# Designing a small binder for a *Catellatospora* restriction endonuclease

The target is a restriction endonuclease from the bacterium *Catellatospora*, and the sequence shown may be only one domain of it. Enzymes of this class cut DNA at or near particular sequences. The binder is a minibinder, a single small chain of 79 residues. Every structure and every outcome below was computed by a structure prediction model, and none has been tested at the bench.

Target sequence: MPPLPPHPHRPPAHRPVDPYEVEVRVMPVLTVVETLHSLDQSEGDACVHCGTRGAGAASWSPDELVPVGRERHRGTVIRAHRDCAPNWLARWFRDGDELKQQQLGYYRVREQIATELVEYQLDARLRRYEQMSEEDRPRRELVDWEITVIHEAALAVRFGIPDES

Starting binder sequence: MIEVKEREGYTLIILDDDEDRTRKAYFIPNPEGDEYEVIAFERPSERAKIIQRFGFISEETFEEFLENPEDVLELIEEF

Here is the predicted structure of the unmutated complex.
């Protein structure tokens, strides 16, 4: 299955408002001035990049909203669709004269660390499982859960947003 | 065996990192201030979940960890 383009359509966001600007902390250090077009975006119920609502919190849904930042004044988590998040972040890199070179470098370092975390932890798990007999290997559900936890940790490193309680 | 690795854009201090246990911390300078972000990872045993902790420390505190890298254990266990 080929990767999806940026969100393919844009149904109206629930509870639209006149556009307004907020400062969004893209954790831990980057602050951008984003324009919100709906209350759903301000509450994290709609994608900040494309404006449409997500499918919910299911981590395996292609329409899942993932955290991409935190609005500085209210502290609310701002979200984007999983496929939109890289495109949303890229807007700030494309306008690089408005971003300090240090901030851009900082995000690239975080991406590198997230990649190293995934590669190390998956490789360690696979190497260990290859050494086990079939009888001793953990159940499929436990392995899948461990992989999910590793990817969620890498997501937190990339965007710096801790798990919600 | 404690290792201090200087890489482009961050410092990594490793107390343990093998198949049985992981204890390490990344230190990333914050370009908007004189702080360092700390990302600490702990896996206390072969099959344990990865525990990660996030925080900020001053540049002065970071320099103290460079001088005494074994003290990073306090970040990993109590951060």

The site lies mostly on the target's helices. Leu99, Tyr106, Val109, Ile113, Leu117, Tyr120, Val149, Ala153 and Val157 offer nonpolar or aromatic surface, with Met27 to Val29 and Gly160 to Pro162 in loops nearby. Charged residues are scattered among them: Arg110, Arg125 and Arg128 are positive, while Glu116, Glu146 and Glu152 are negative. A binder must therefore cover greasy surface and also answer these charges.

Each design below changed one or more binder residues in the current lead, the best design up to that point. Every substitution is in the binder.

## Ile28 to Thr, Arg47 to Gln, Gln52 to Glu

Ile28 and Gln52 sat in strands and Arg47 in a loop. The model could not place the starting binder reliably on the target, so none of the three had a contact that could be trusted. Provided these three substitutions were present, the binder's hold on the target was predicted to loosen. The new design had no reliable placement either, so the contacts cannot explain the result. The starting design remained the current lead.

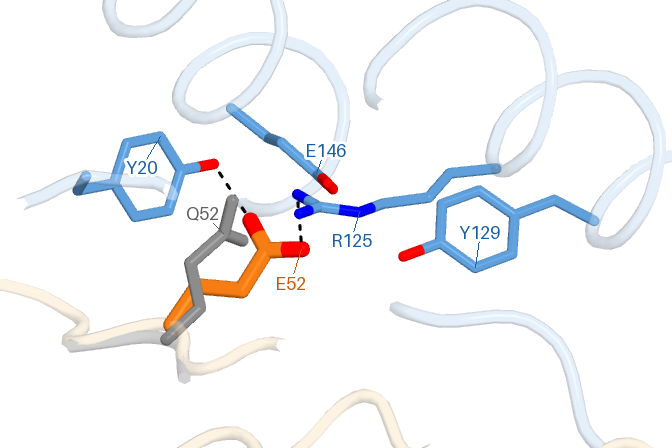
Close-up of Gln52 to Glu, with the old side chain gray, the new one orange and the target's Tyr20, Arg125, Tyr129 and Glu146 blue. Here and below, any dashes link polar atoms that lie close in one sampled model; only those that persist from model to model count as bonds in the text.

## Glu37 to Thr, Lys49 to Arg

Glu37 sat in a strand and Lys49 in a loop, again with no dependable contacts beforehand. For the variant with both substitutions, the predicted strength of binding grew greatly. The binder now had a confident placement, in which Thr37 packed against the target's Tyr106 and hydrogen-bonded to it, while Arg49 made no lasting contact. Thr37 may have helped because it is small, uncharged and still able to hydrogen-bond, but the two changes were not separated. Both were carried forward in the new current lead.

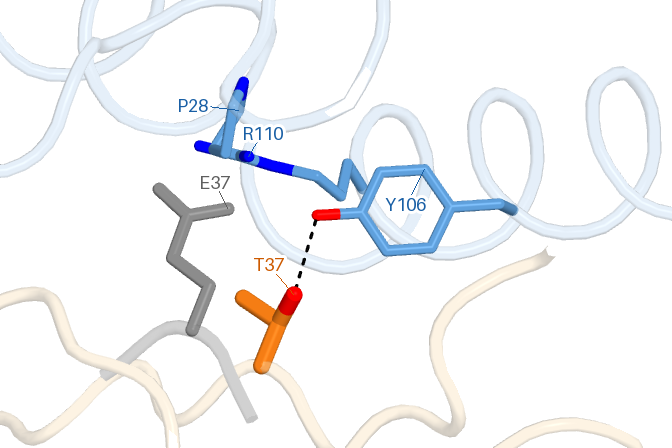
Close-up of Glu37 to Thr, with the target's Pro28, Tyr106 and Arg110.

## Tyr10 to Glu, Ile50 to Ala

In the current lead, the strand residue Tyr10 packed on the target's Val109 and hydrogen-bonded to its Gln112. Ile50, in a loop, packed on the target's Leu117 and Gln121. Following both substitutions, this binder was predicted to bind the target far less tightly than the current lead. No trustworthy placement survived. Glu10 probably suited the spot poorly, since it put a charge where an aromatic ring had covered Val109, though Ala50 may have contributed. Neither change was kept.

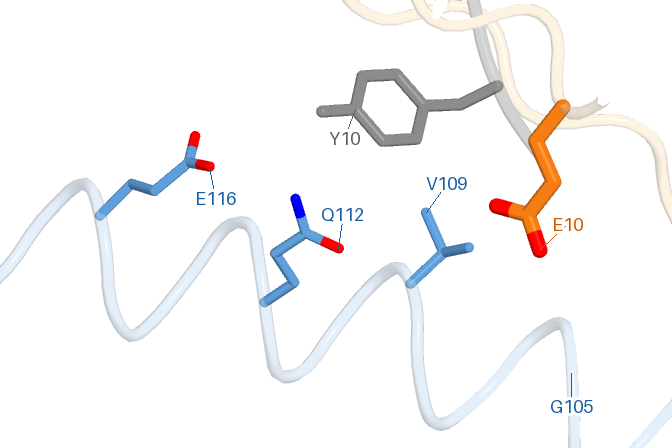
Close-up of Tyr10 to Glu, with the target's Gly105, Val109, Gln112 and Glu116.

## Gly9 to Asp, Ile39 to Trp, Phe56 to Leu

Gly9, in a loop, only grazed the target's Val109. The strand residues Ile39 and Phe56 packed on the target's Arg110 and Pro28 respectively. Honestly, the triple mutant looked like a large step backward, as far as the model could predict. The binder's position became uncertain and all three contacts were lost with it. One possible reason is that Trp39 was too bulky for the space Ile39 had filled, but the design cannot say which change did the harm. The current lead stood.

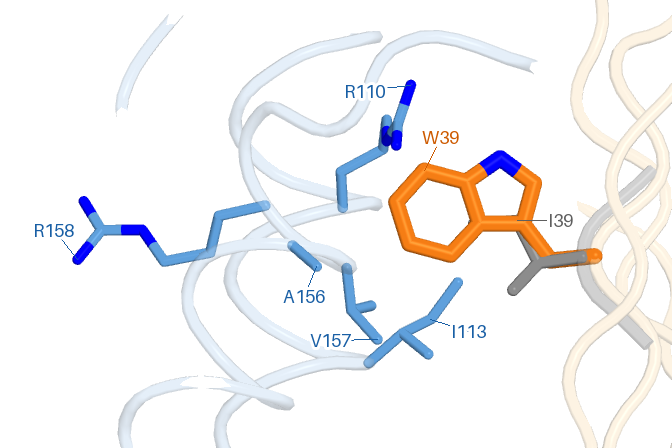
Close-up of Ile39 to Trp, with the target's Arg110, Ile113, Ala156, Val157 and Arg158.

## Thr22 to Val, Thr37 to Glu, Ser45 to Pro

Thr22 lightly touched the target's Tyr120, Thr37 packed on and hydrogen-bonded to Tyr106, and Ser45 had no lasting contact. The second substitution restored the starting residue at position 37. Provided all three were present, the binder's hold on the target was predicted to loosen greatly. Locally the contacts looked richer: Val22 packed on Tyr120, and Glu37 kept its hydrogen bond and gained a salt bridge with the target's Arg110. Elsewhere, however, the binder's Pro31 no longer packed on Gln102 and Gln103, and its Glu32 lost a salt bridge with Lys100. Those losses may have outweighed the gains, and their cause among the three changes is unknown. Thr22, Thr37 and Ser45 stayed.

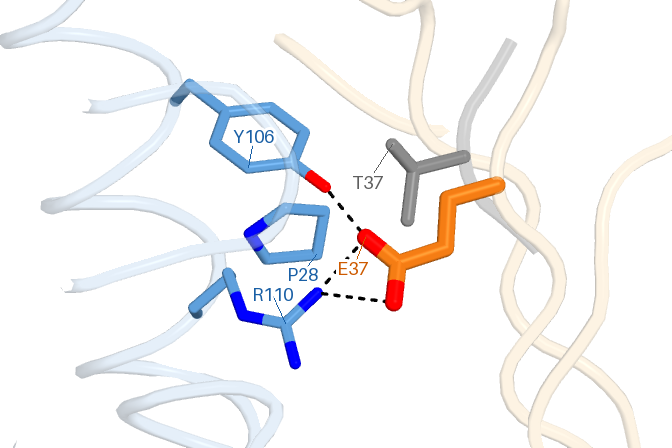
Close-up of Thr37 to Glu, with the target's Pro28, Tyr106 and Arg110.

## Ile39 to Tyr, Ile50 to Leu

Ile39 still packed on the target's Arg110, and Ile50 on Leu117 and Gln121. For the variant with both substitutions, the predicted strength of binding shrank greatly. The model no longer gave a believable placement. Leucine is close to isoleucine in size and polarity, so the larger, more polar Tyr39 is the likelier culprit, though this remains a guess. The current lead was unchanged.

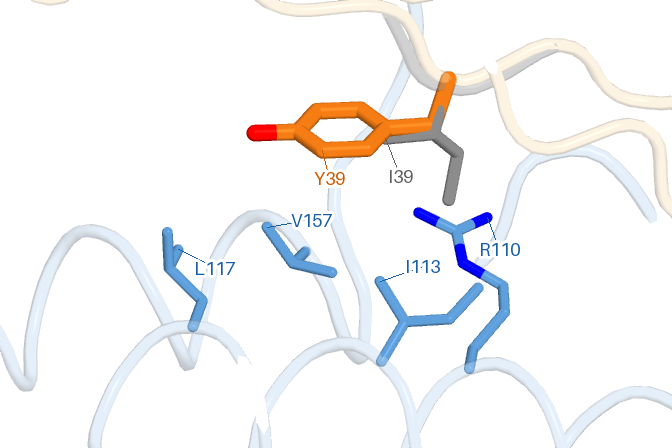
Close-up of Ile39 to Tyr in the design that also carried Ile50 to Leu, with the target's Arg110, Ile113, Leu117 and Val157.

## Asn30 to Ser

Asn30, in a loop, packed on the target's Val29. Following this single substitution, the binder was predicted to bind the target less tightly than the current lead. Ser30 made only slight contact with Val29. Farther off, the binder's Tyr10 lost its hydrogen bond to Gln112, and Glu32 its salt bridge with Lys100. The shorter serine side chain probably covered less of Val29. Asn30 was retained.

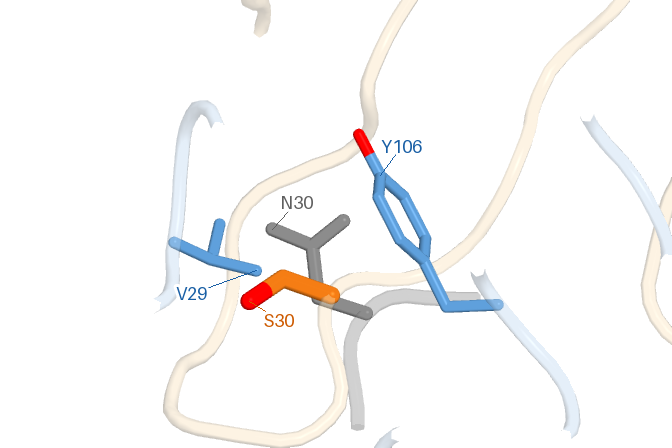
Close-up of Asn30 to Ser, with the target's Val29 and Tyr106.

## Gly9 to Phe, Ile39 to Tyr

Gly9 made its faint contact with the target's Val109, and Ile39 packed on Arg110. Honestly, this double mutant was predicted to be a large step backward. Neither new side chain had a contact that could be relied on, because the placement itself was in doubt. Both substitutions added a bulky ring, which may have been hard to fit, but the pair cannot be untangled. Neither was carried forward.

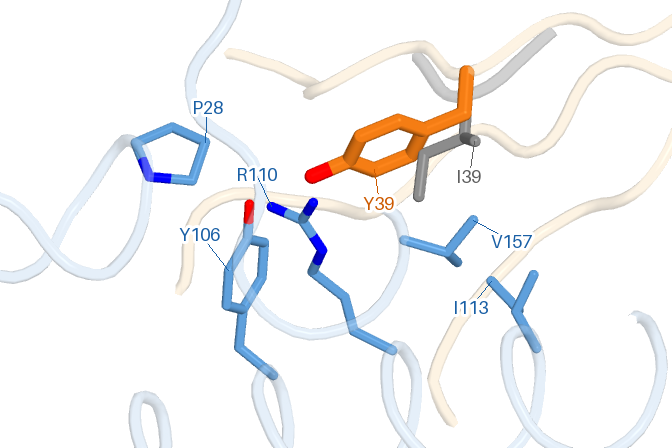
Close-up of Ile39 to Tyr in the design that also carried Gly9 to Phe, with the target's Pro28, Tyr106, Arg110, Ile113 and Val157.

## Phe41 to Tyr

Phe41, in a strand, packed on the target's Ile113, Leu117 and Val157. Provided Tyr41 was present, the binder's hold on the target was predicted to loosen. The binder shifted, and Tyr41 packed on Leu117, Tyr120 and Gln121 instead. Arg49 gained contacts with the target's Pro19 and Glu21, but Tyr10 lost its hydrogen bond to Gln112 and Pro31 its packing on Val29. The added hydroxyl was perhaps unwelcome beside Ile113 and Val157. Phe41 stayed in the current lead.

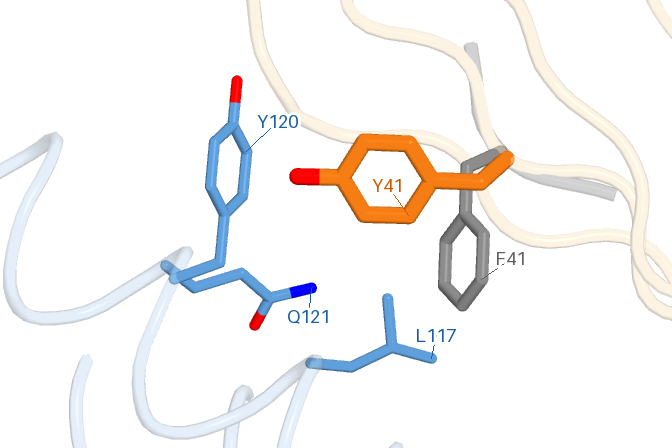
Close-up of Phe41 to Tyr, with the target's Leu117, Tyr120 and Gln121.

## Glu19 to Arg, Ile39 to Lys

Glu19, in a loop, had no lasting contact, while Ile39 packed on the target's Arg110. For the variant with both substitutions, the predicted strength of binding shrank greatly, and the binder lost its clear placement. Lys39 would have brought a positive charge toward the positive Arg110, a plausible source of repulsion, although Arg19 was not tested separately. Both original residues remained.

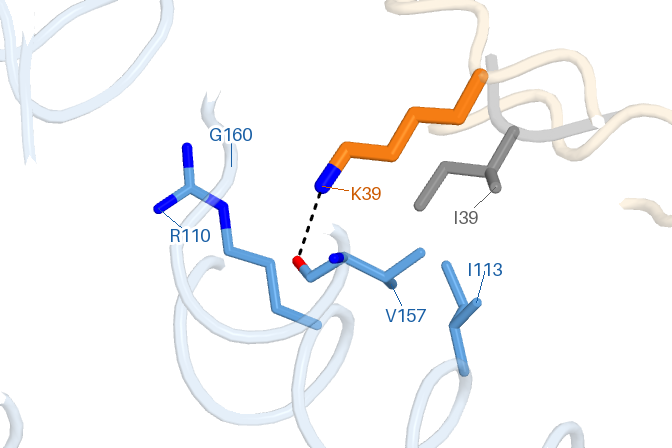
Close-up of Ile39 to Lys, with the target's Arg110, Ile113, Val157 and Gly160.

## Pro31 to Thr

Pro31, in a loop, packed on four target residues: Val29, Gln102, Gln103 and Tyr106. Following this substitution alone, the binder was predicted to bind the target far less tightly than the current lead. No dependable placement remained, so Thr31 had no contacts to compare. Threonine is more polar than proline and probably a poorer match for this packing. Pro31 was kept.

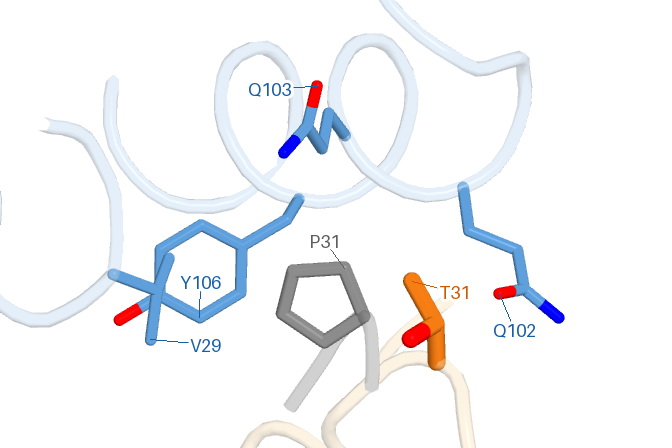
Close-up of Pro31 to Thr, with the target's Val29, Gln102, Gln103 and Tyr106.

## Ile50 to Pro

Ile50 packed on the target's Leu117 and Gln121. Honestly, the single mutant looked like an improvement, by the model's prediction. The binder shifted, and Pro50 packed on the target's Val149 and Ala153. Tyr10 now packed on Ile113 and hydrogen-bonded to Glu116 rather than Gln112, and Asp17 packed on Tyr120. Glu32 lost its salt bridge with Lys100, and Phe41 its contact with Ile113. Proline's nonpolar surface plausibly suited Val149 and Ala153. Pro50 was carried forward in a new current lead.

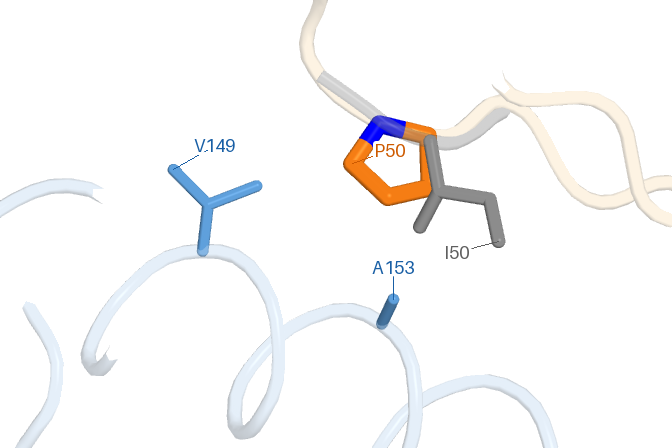
Close-up of Ile50 to Pro, with the target's Val149 and Ala153.

## Tyr10 to Phe, Asp17 to Met, Glu46 to Trp

In the shifted placement, Tyr10 packed on the target's Val109 and Ile113 and hydrogen-bonded to Glu116. Asp17, in a strand, packed on and hydrogen-bonded to Tyr120. Glu46, in a loop, formed a salt bridge with Arg128, and its backbone hydrogen-bonded to Arg125. Provided all three substitutions were present, the binder's hold on the target was predicted to loosen greatly. Its placement became unreliable. The new side chains could not replace the lost polar and charged partners, a likely reason that cannot be assigned to any one position. All three were dropped.

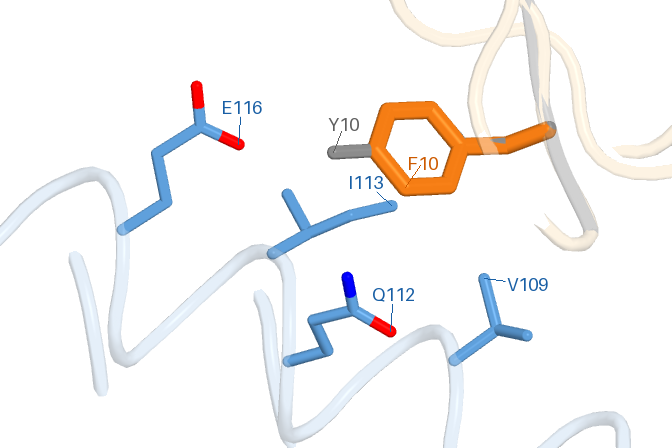
Close-up of Tyr10 to Phe, with the target's Val109, Gln112, Ile113 and Glu116.

## Gly9 to Ile, Arg49 to Tyr

Gly9 grazed the target's Val109. Arg49 now packed on Val149 and formed a salt bridge with Glu152. For the variant with both substitutions, the predicted strength of binding shrank greatly. Ile9 did pack on Val109, and Tyr49 on Val149 and Ala153, but the binder shifted. Lys24 and Tyr26 took up contacts with Glu116, while Tyr10 lost its contacts with Ile113 and Glu116, and Asp17 its packing on Tyr120. Losing the positive charge opposite Glu152 may have mattered, though Ile9 could also have driven the shift. Gly9 and Arg49 stayed.

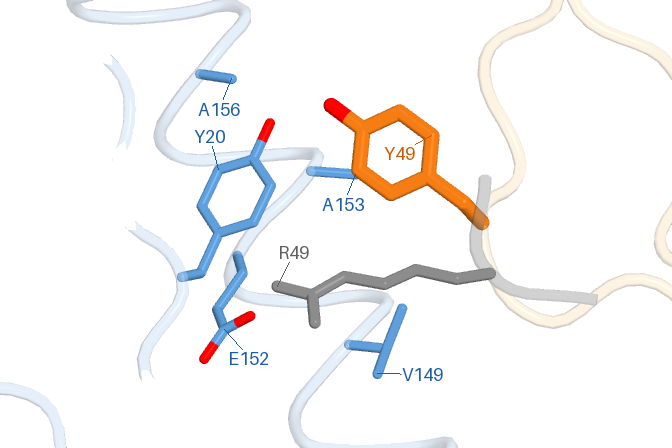
Close-up of Arg49 to Tyr, with the target's Tyr20, Val149, Glu152, Ala153 and Ala156.

## Lys24 to Leu, Tyr26 to Phe, Phe41 to Val

All three residues sat in strands. Lys24 lightly touched the target's Leu117, Tyr26 packed on Ile113, and Phe41 packed on Leu117. Following these substitutions, the binder was predicted to bind the target more tightly than the current lead. Leu24 packed on Tyr120, while Phe26 and Val41 kept their predecessors' contacts. The backbone of Glu19 gained a hydrogen bond to Arg128, and Phe54 exchanged Ala156 for Ile161. Less polar side chains probably suited this greasy stretch, but the three changes were not separated. All were carried forward.

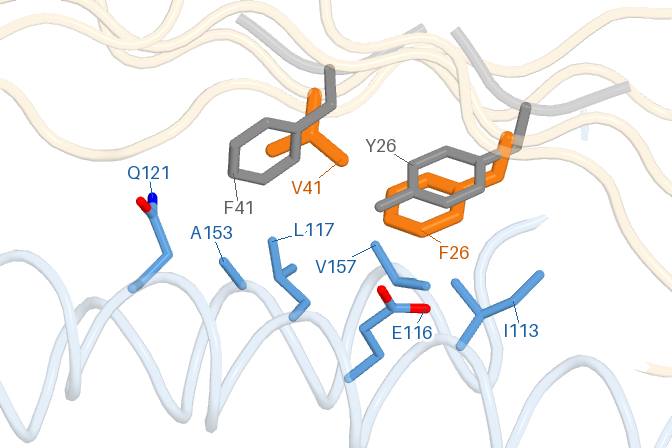
Close-up of Phe41 to Val and Tyr26 to Phe, with the target's Ile113, Glu116, Leu117, Gln121, Ala153 and Val157.

## The final design

That last design was the overall best, predicted to bind far more tightly than the start. It carried Leu24, Phe26, Thr37, Val41, Arg49 and Pro50.

Final binder sequence: MIEVKEREGYTLIILDDDEDRTRLAFFIPNPEGDEYTVIAVERPSERARPIQRFGFISEETFEEFLENPEDVLELIEEF

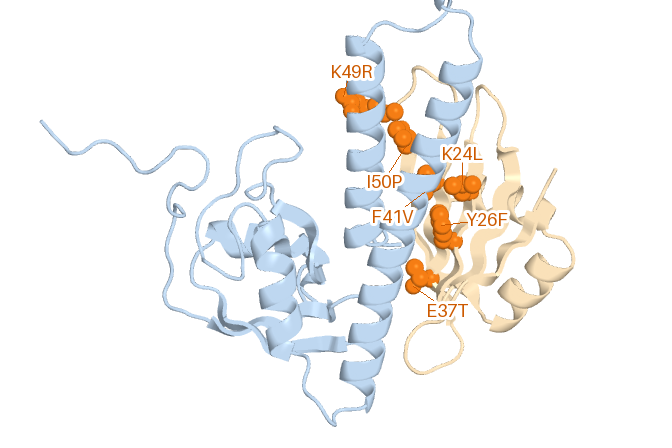
The whole final complex, with the target pale blue, the binder pale orange and the side chains that differ from the start shown as orange spheres.

## What this target wants from a binder

The predictions favor a nonpolar core in the binder's strands. Ile28, Ile39, Val41, Phe54 and Phe56 cover the target's helices and nearby loops, with Leu24 on Tyr120 and Phe26 on Ile113. At position 39, tryptophan, tyrosine and lysine all came with large predicted losses, always alongside other changes, so keeping isoleucine is sensible but not proven essential. At position 41, tyrosine alone was predicted to weaken binding, while valine belonged to a successful group.

The loop residues deserve equal care. Pro31 has the clearest support, since threonine alone brought a large predicted loss. Asn30 was also favored over serine. At position 50, proline alone was predicted to help, whereas alanine and leucine appeared only in weaker combinations.

Polar groups work best where they have a partner. Thr37 suits Tyr106, and the starting glutamate is best avoided there, though its effect was never isolated. Tyr10 pairs with Glu116, Asp17 with Tyr120, Glu46 with Arg128 and Arg49 with Glu152; replacing these residues coincided with large predicted losses, but only in combinations. Gly9 is also safest left alone, with the same caution. Above all, the predictions favor judging the whole interface, because a new local contact did not make up for a binder that shifted or lost its grip elsewhere.